The target is a protein serine/threonine phosphatase from Pseudomonadota, possibly one domain of a larger protein.

Target sequence: MQTELEFYQLSSVGDREINQDCMAHRVCADYAVFVVADGLGGHQAGEKASRFFCQGLIEQAQAFQSQVKRQPEQGMRDWIAAAVNRMRDLFGDDPFAADAHTTCAILFLDDSRVITAHCGDSRIYRLNPSQVVWRTKDHSLTQQLFDEGEISEWEMGIHPEQNKLTRSINVVNPGAVDIRAFTAMQSGETIILCSDGFWESIKEQEFLQLSQPVSGKGELKKMAQMSILRAQGRSDNCTVQWVRKR

The site centres on the exposed edge of a target strand, running through M23, H25 and V27, and the neighbouring helix bearing R51, Q55 and E59. The starting design, a 92-residue minibinder, pairs its fourth strand with that edge and lays its helix alongside.

Starting sequence: MEVIKEIETKDYLVAVLGIKIPAGKSPKKEEIGIMIMVIRLYKKENGKLKLVDTVSYIMFGNSLDEEEFKEYIKKIGEEIQKLFLKERENEK

Computed backbone of the complex, before any changes:
């Protein structure tokens, strides 16, 4: 994986006072993992939640990677449970831990497949130069409205209830995580992991600007800046990882 | 990016690198910045270093000053350095 992947990443506070997002990755010879987490909670608990989840996940990647390869769904569930246990330990006796939440968007790669796990409205997009192949479905009120035909795809980002999650990670009551397995990345394909501050101001077809053969760090930076500018002083924390198979 | 700490064994080098990039100040006058920590595992081969594993954390130090940032990176880096070396002992 180390020599077959090209990746870039960006995060910005946007127009908020604090950035409660976190992202991390581990890239070695035979697998890679990428994670974006969007923290929710006051008194610094939100930034702790996203940070402690990312730390717990990455620290334990090697211990769980073989099980994930053999049993993708159970392996990912066990690994995420271990990350939540680590979060709990890292919070210790913090009185705000019970009210702290985080989303997660997790990408696990090897030569055989793509495995995704997510909870909340941070997203994973698989792209080729011609199309958005798929994206994760949000655990949110607006995703439910979209699925029921009440709003369009682009209305999800601007809807008054856009920030209403139906699932999230929490050390007391962790939400259910959706886990999917897909075919291995093909050369020239791109996977994007992002928090809602990136995707909510970007039309789905505009993601194809990131999936062209010439796309790279410059195009990613431009699109993140565009996302922030389109929010007209109201942008959320904006976090994105761009991953390309060579 | 600055090397914060290295641990060297017979067969391996583990380096913790970090950087804090300024991104302005909050309305409360707290510095907002991007904290990047990278932990690299190198294998020693024929007098050269080969990069074999990388971990990266990208997070925000909304309230951390430079010394708090370095201390935080050092603590996490030490934990991951130990894990990297332990994982490689099991491969011998």
């Amino acid at each position: 994986m180390q020599t077959e992947l090209e990746f870039y990443q960006l995060s910005s506070v946007g127009d908020r006072e604090i950035n409660q997002d976190c992202m991390a990755h581990r890239v070695c010879a035979d697998y890679a993992v990428f994670v974006v987490a969007d923290g929710l909670g006051g008194h610094q608990a939100g930034e702790k939640a996203s940070r402690f989840f990312c730390q717990g996940l990455i620290e334990q990647a090697q211990a769980f990677q073989s099980q994930v390869k053999r049993q993708p769904e159970q392996g990912m569930r066990d690994w995420i449970a271990a990350a939540v246990n680590r979060m709990r330990d890292l919070f210790g006796d913090d009185p705000f831990a019970a009210d702290a939440h985080t989303t997660c968007a997790i990408l696990f790669l090897d030569d055989s497949r793509v495995i995704t796990a997510h909870c909340g409205d941070s997203r994973i997009y698989r792209l080729n130069p011609s199309q958005v192949v798929w994206r994760t479905k949000d655990h949110s009120l607006t995703q439910q409205l979209f699925d029921e035909g009440e709003i369009s795809e682009w209305e999800m980002g601007i809807h008054p209830e856009q920030n209403k999650l139906t699932r999230s990670i929490n050390v007391v009551n962790p939400g259910a995580v959706d886990i999917r397995a897909f075919t291995a990345m093909q050369s020239g394909e791109t996977i994007i992991l992002c928090s809602d501050g990136f995707w909510e101001s970007i039309k789905e077809q505009e993601f194809l600007q990131l999936s062209q053969p010439v796309s790279g760090k410059g195009e990613l930076k431009k699109m993140a800046q565009m996302s922030i500018l389109r929010a007209q002083g109201r942008s959320d924390n904006c976090t994105v990882q761009w991953v390309r198979k060579r | 990016m600055e090397v914060i700490k290295e641990i060297e064994t017979k067969d391996y080098l583990v380096a913790v690198l970090g950087i804090k990039i300024p991104a302005g100040k909050s309305p409360k006058k707290e510095e907002i910045g991007i904290m990047i920590m990278v932990i690299r595992l190198y294998k020693k081969e024929n007098g050269k270093l080969k990069l074999v594993d990388t971990v990266s954390y990208i997070m925000f130090g909304n309230s951390l000053d430079e010394e708090e940032f370095k201390e935080y990176i050092k603590k996490i880096g030490e934990e991951i350095q130990k894990l990297f070396l332990k994982e490689r002992e099991n491969e011998k």

Every structure and effect on binding described here comes from computation, and none from experiment. Each candidate is built on, and compared with, the current lead, which is initially the starting design.

## Candidate 1: positions 57 and 60

The binder takes two edits, Y to D at position 57 and F to D at position 60. Strand residue Y57 packs against the target's Q55 and I58 and hydrogen-bonds to the Q55 backbone, while loop residue F60 rests on target S11 and N19.

The candidate ranks lower and has no reliable pose. Short, charged aspartates probably cover these surfaces less well than aromatic rings, though either edit could be responsible.

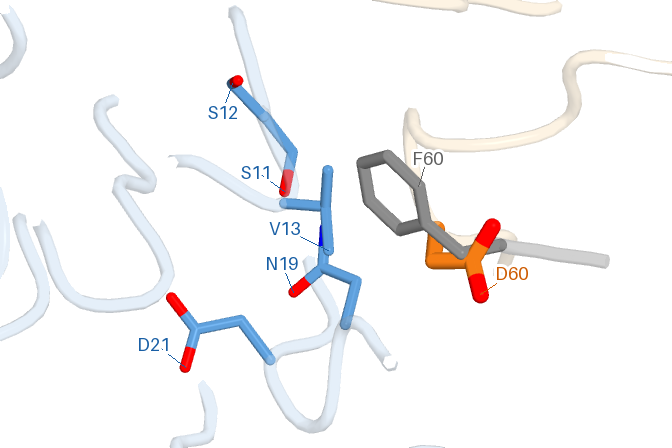
F to D at position 60 near target S11 and N19, with the old side chain gray, the new one orange and target residues blue. These views use one predicted model apiece and draw its polar contacts as dashes; the description keeps to bonds found in a majority of the models.

## Candidate 2: position 87

The edit is E to L at position 87, in the binder's helix. The glutamate forms a salt bridge with target R26 and touches target Q62.

The predicted effect is negative, and the binder's placement becomes uncertain. Leucine cannot pair with arginine's positive charge, so this single edit suggests that the salt bridge matters.

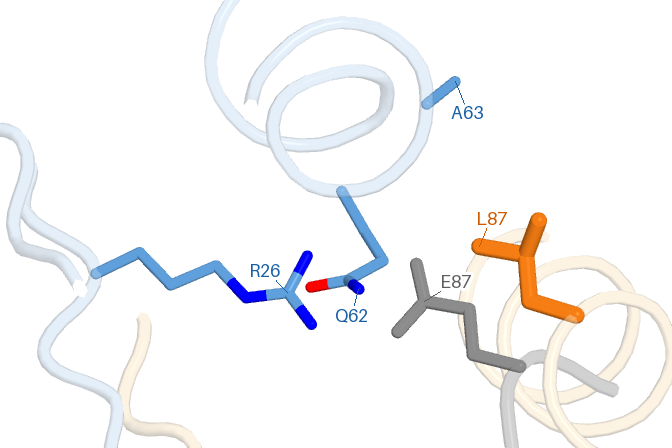
E to L at position 87, beside target R26 and Q62.

## Candidate 3: positions 72 and 87

Y to I at position 72 accompanies E to M at position 87, both in the binder's helix. Y72 packs against and hydrogen-bonds to target R51, and E87 pairs with target R26.

The modelled interface deteriorates, leaving no dependable pose. Each edit removes a polar partner for a target arginine, and both may contribute.

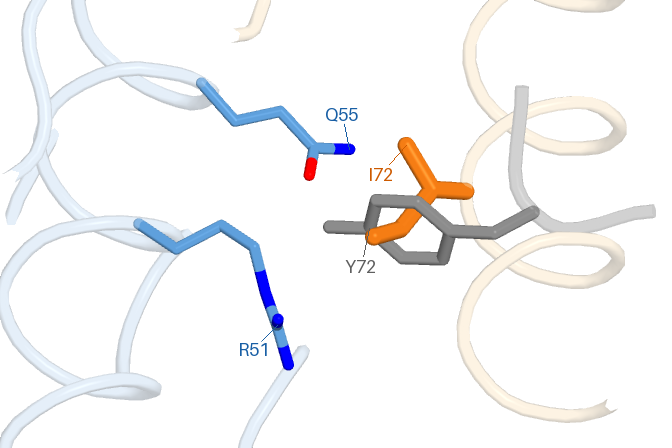
Y to I at position 72 near target R51 and Q55, with the variant overlaid on the lead's pose.

## Candidate 4: positions 54 and 84

This candidate combines T to Y at position 54 with F to E at position 84. The binder's T54 pairs with target V27 backbone to backbone, and F84, in its helix, lies against target R26.

It ranks lower, with no convincing placement. Tyrosine could keep the backbone pairing but may crowd the strand. Glutamate might seem to suit R26, yet binder D53 and E87 already pair with that arginine, so a ring may be more useful there.

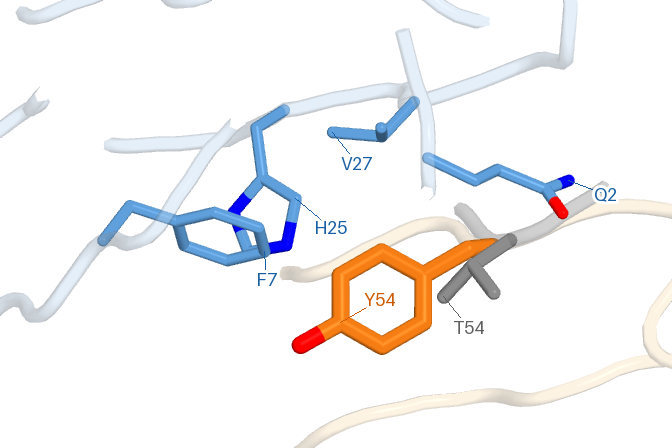
T to Y at position 54, among target Q2, F7, H25 and V27.

## Candidate 5: positions 27 and 84

Here the edits are P to K at position 27 and F to S at position 84. The binder's loop proline touches target E17, and the phenylalanine packs against target R26.

The predicted effect is negative. With the pose unresolved, there is no evidence that lysine pairs with E17. Losing proline may loosen the loop, and serine offers R26 little packing surface.

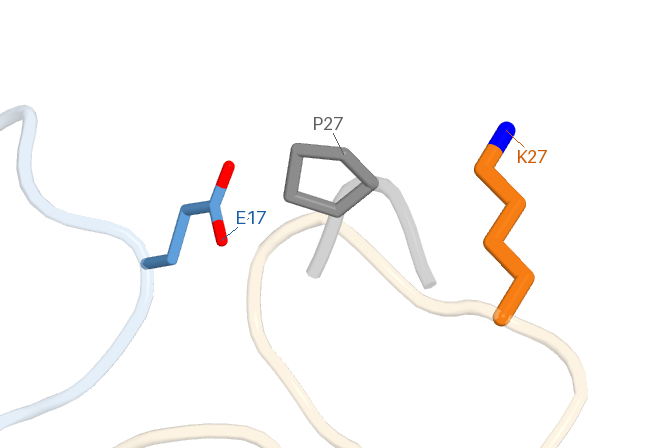
P to K at position 27 near target E17, with the variant superimposed on the lead's pose.

## Candidate 6: positions 79 and 83

The binder's helix receives E to L at position 79 and L to P at position 83. E79 bridges to target R86 but sits near the like-charged target E59, against which L83 packs.

The candidate ranks lower and cannot be placed with confidence. Leucine would remove the repulsion and the salt bridge together, while proline tends to disrupt a helix. The pair therefore says little about position 79 alone.

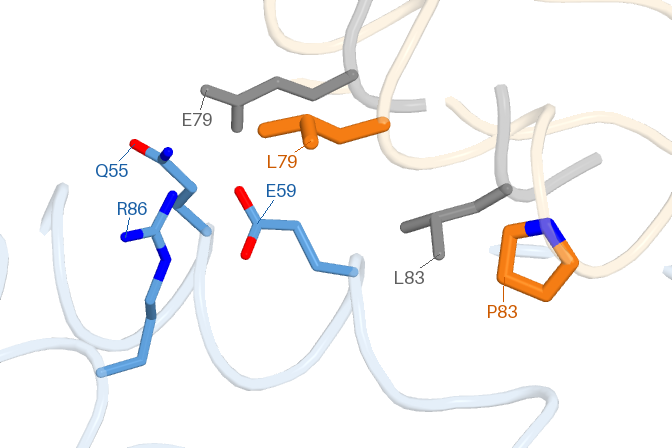
E to L at position 79 and L to P at position 83, with target Q55, E59 and R86.

## Candidate 7: positions 84 and 87

F to M at position 84 joins E to M at position 87. Both original binder residues meet target R26, one by packing and one by charge.

The modelled interface deteriorates, and no trustworthy pose emerges. Methionine supplies neither a flat ring nor an acid, so R26 plausibly loses both kinds of support.

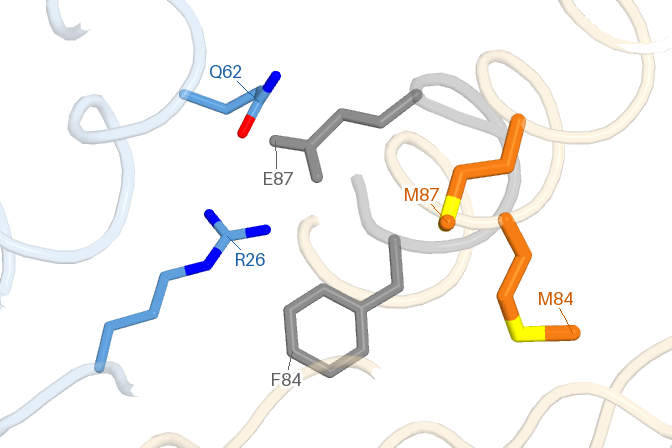
F to M at position 84 and E to M at position 87 near target R26 and Q62, overlaid on the lead's pose.

## Candidate 8: positions 60 and 84

Two binder rings are replaced, through F to M at position 60 and F to S at position 84. The first contacts target S11 and N19, and the second target R26.

This candidate ranks lower, its placement unsettled. Every replacement of F84 so far has accompanied a decline, but always alongside another edit, so the case for the ring remains indirect.

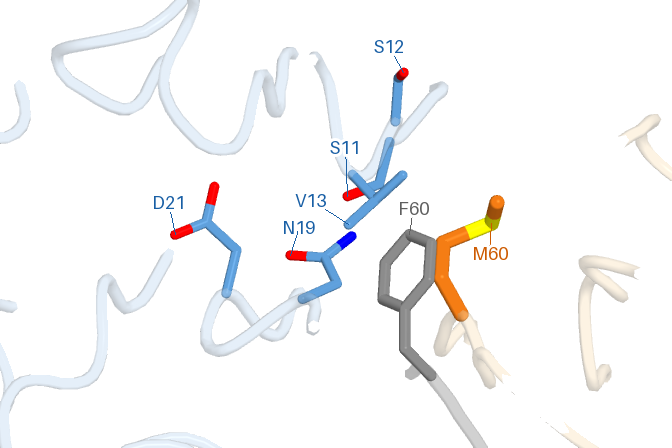
F to M at position 60, beside target S11, V13 and N19.

## Candidate 9: positions 57 and 87

The edits are Y to T at position 57 and E to L at position 87. Binder Y57 reaches target Q55 and I58, while E87 engages target R26.

The predicted effect is negative, again without a reliable pose. Threonine suits a strand but lacks tyrosine's reach. Because the edit at 87 is unfavorable alone, threonine's own effect is unknown.

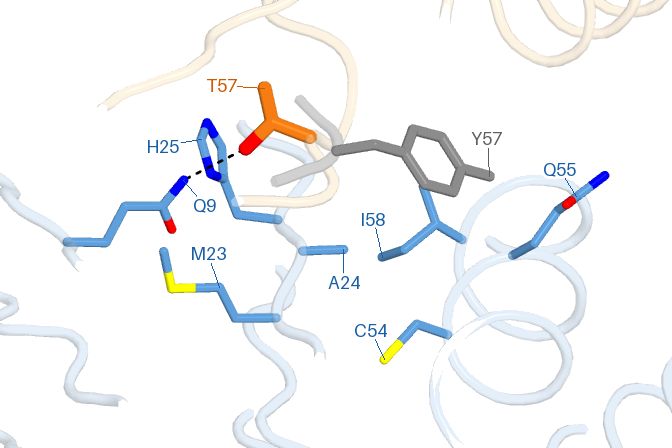
Y to T at position 57, near target A24, Q55 and I58.

## Candidate 10: position 76

The single edit is I to L at position 76, where the binder's helix packs against target Q55.

The modelled interface improves greatly, and this candidate becomes the current lead. L76 still packs against Q55, and elsewhere binder N62 gains a hydrogen bond to the backbone of target N19. Leucine branches farther from the backbone and generally suits helices better, so it may seat this helix more comfortably. The contacts alone do not explain so large a gain.

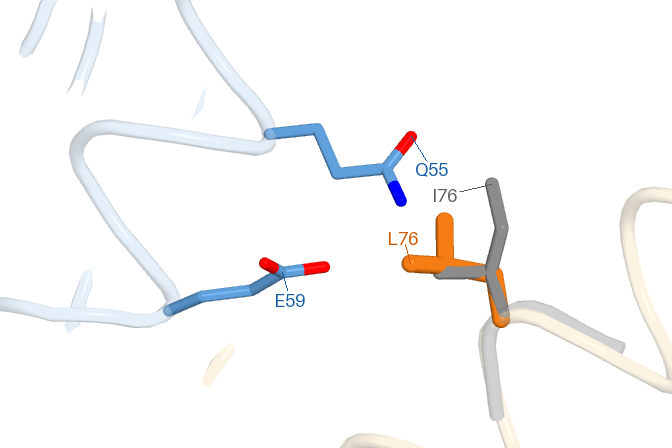
I to L at position 76, next to target Q55 and E59.

## Candidate 11: position 62

A binder loop carries N to D at position 62. The asparagine touches target I18 and hydrogen-bonds to the backbone of target N19.

The ranking is essentially unchanged, and the current lead stays. Aspartate keeps both interactions, suggesting that a small polar residue fits here with or without a charge.

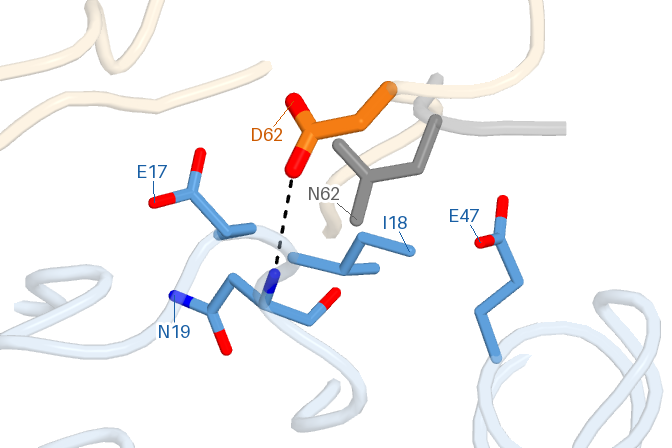
N to D at position 62, with target I18, N19 and E47.

## Candidate 12: positions 52 and 58

The binder's fourth strand takes V to I at position 52 and I to V at position 58. V52 makes a backbone hydrogen bond with target Q2. Binder I58 packs against target Q9 and M23 and pairs with the M23 backbone.

The candidate ranks higher and becomes the current lead. V58 keeps those contacts, I52 only grazes target Q2 and V27 through A29, and binder S56 gains a hydrogen bond to target Q9. The smaller valine may give Q9 room to meet S56, but neither edit is tested alone.

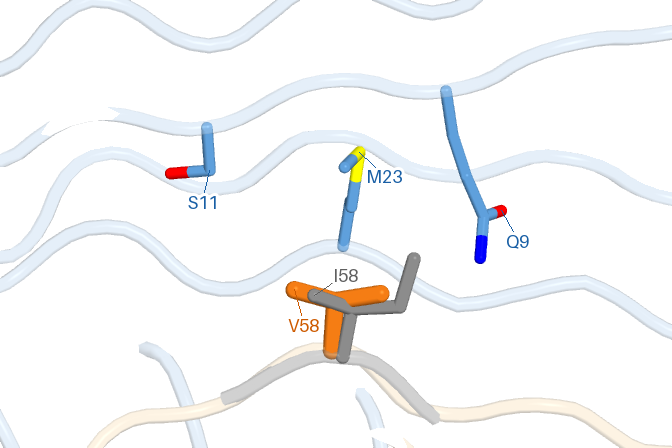
I to V at position 58, beside target Q9, S11 and M23.

## Candidate 13: positions 36 and 90

I to E at position 36 comes with N to E at position 90. I36, in the binder's third strand, just brushes target Q9, and N90, in its helix, has no persistent target contact.

The predicted effect is positive, so both edits enter the current lead. E36 hydrogen-bonds to Q9, and binder I32 gains packing against target L10 and Q225. E90 still makes no lasting contact. An acceptor for the glutamine's amide is the likelier explanation, although an indirect contribution from E90 remains possible.

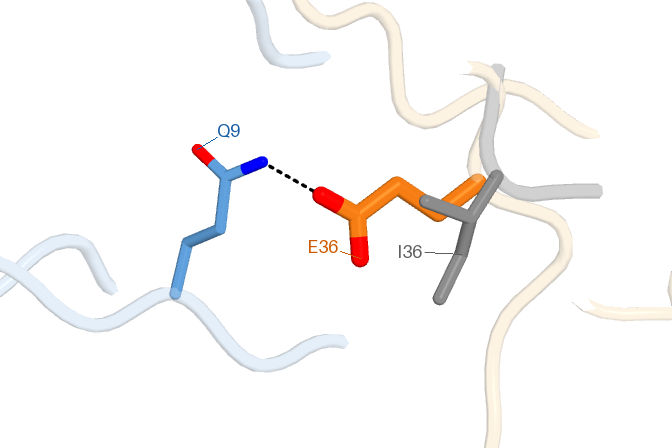
I to E at position 36, facing target Q9.

## Candidate 14: positions 61 and 62

Adjacent binder loop residues change, G to T at position 61 and N to L at position 62. G61 lightly touches target E47 and R51, and N62 now simply packs against target I18.

The modelled interface deteriorates, and the edits are dropped. Neither new residue holds a target contact. Binder I32 shifts from target L10 and Q225 to V13, and binder M59 loses target C22. The loop may need glycine's flexibility, a small polar residue at 62, or both.

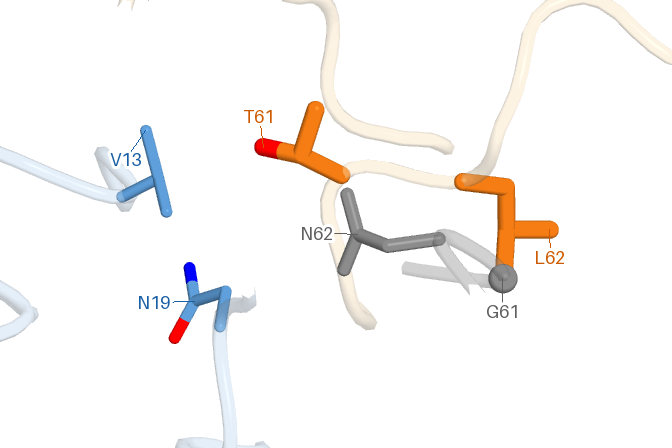
G to T at position 61 and N to L at position 62 near target V13 and N19, with the earlier binder overlaid on the new pose.

## Candidate 15: position 87

The edit is E to K at position 87, the binder residue that bridges to target R26 and packs against target Q62.

The candidate ranks far lower and is set aside. Lysine keeps the Q62 contact but loses the salt bridge. Binder N62 picks up target E47, while I32 loses target L10 and Q225. A positive charge probably repels R26, and together with the leucine result this points to a need for an acid.

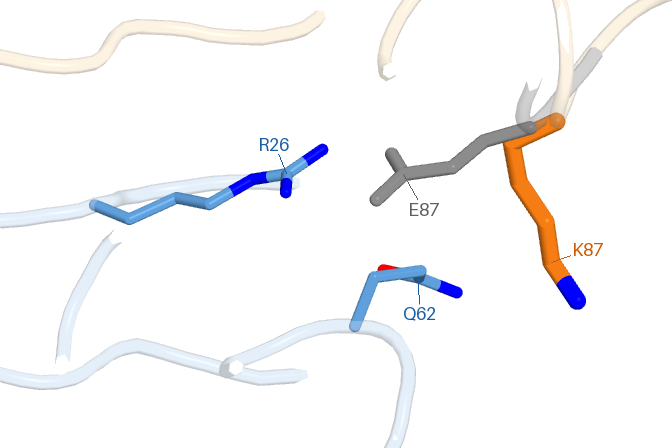
E to K at position 87, with target R26 and Q62.

## Candidate 16: positions 35 and 62

M to W at position 35 is paired with N to L at position 62, both in binder loops. M35 has no regular target contact, and N62 rests on target I18.

The predicted effect is strongly negative. W35 finds no steady partner, and L62 lies against target E47 and R51 instead of I18. Binder I32 loses target L10 and Q225, and F60 loses a backbone hydrogen bond with target R51. Leucine may displace its loop, or tryptophan may disturb the binder's fold.

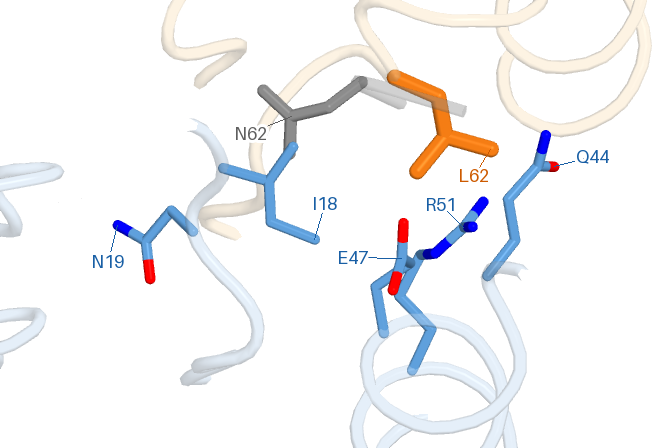
N to L at position 62, among target I18, N19, E47 and R51.

## The final design

Candidate 13 is the best overall, ranking far higher than the start, with a confidently predicted interface. It carries L76, I52, V58, E36 and E90.

Final sequence: MEVIKEIETKDYLVAVLGIKIPAGKSPKKEEIGIMEMVIRLYKKENGKLKLIDTVSYVMFGNSLDEEEFKEYIKKLGEEIQKLFLKEREEEK

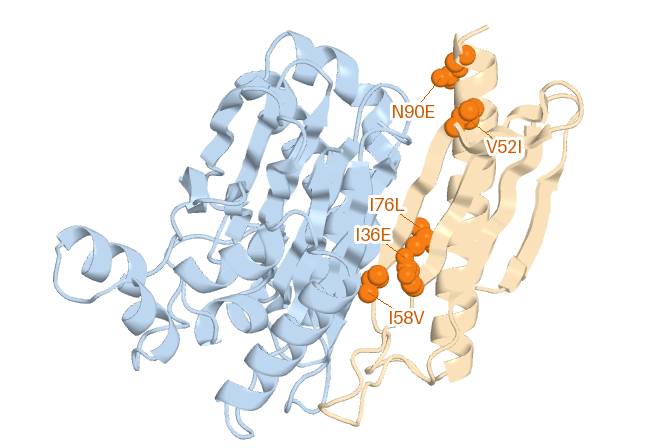
The final complex, with the target pale blue, the binder pale orange and side chains that differ from the start as orange spheres.

The predictions favor a binder whose positions 54, 56 and 58 pair with the backbone of target V27, H25 and M23. Target R26 is met by acids at binder positions 53 and 87 and a ring at 84, with the clearest evidence for E87. Leucine is preferred over isoleucine at 76, against target Q55.

Less directly, the models support hydrogen-bonding partners for target Q9 at binder positions 36 and 56, with a compact valine at 58. They also support keeping the aromatics at 57, 60 and 72, and I32 against target L10 and Q225. Position 62 accepts asparagine or aspartate.

Nonpolar or positive side chains at 87 are predicted to weaken binding. Proline within the helix and bulkier residues at 61 and 62 also look best avoided, though these appear only in combined edits.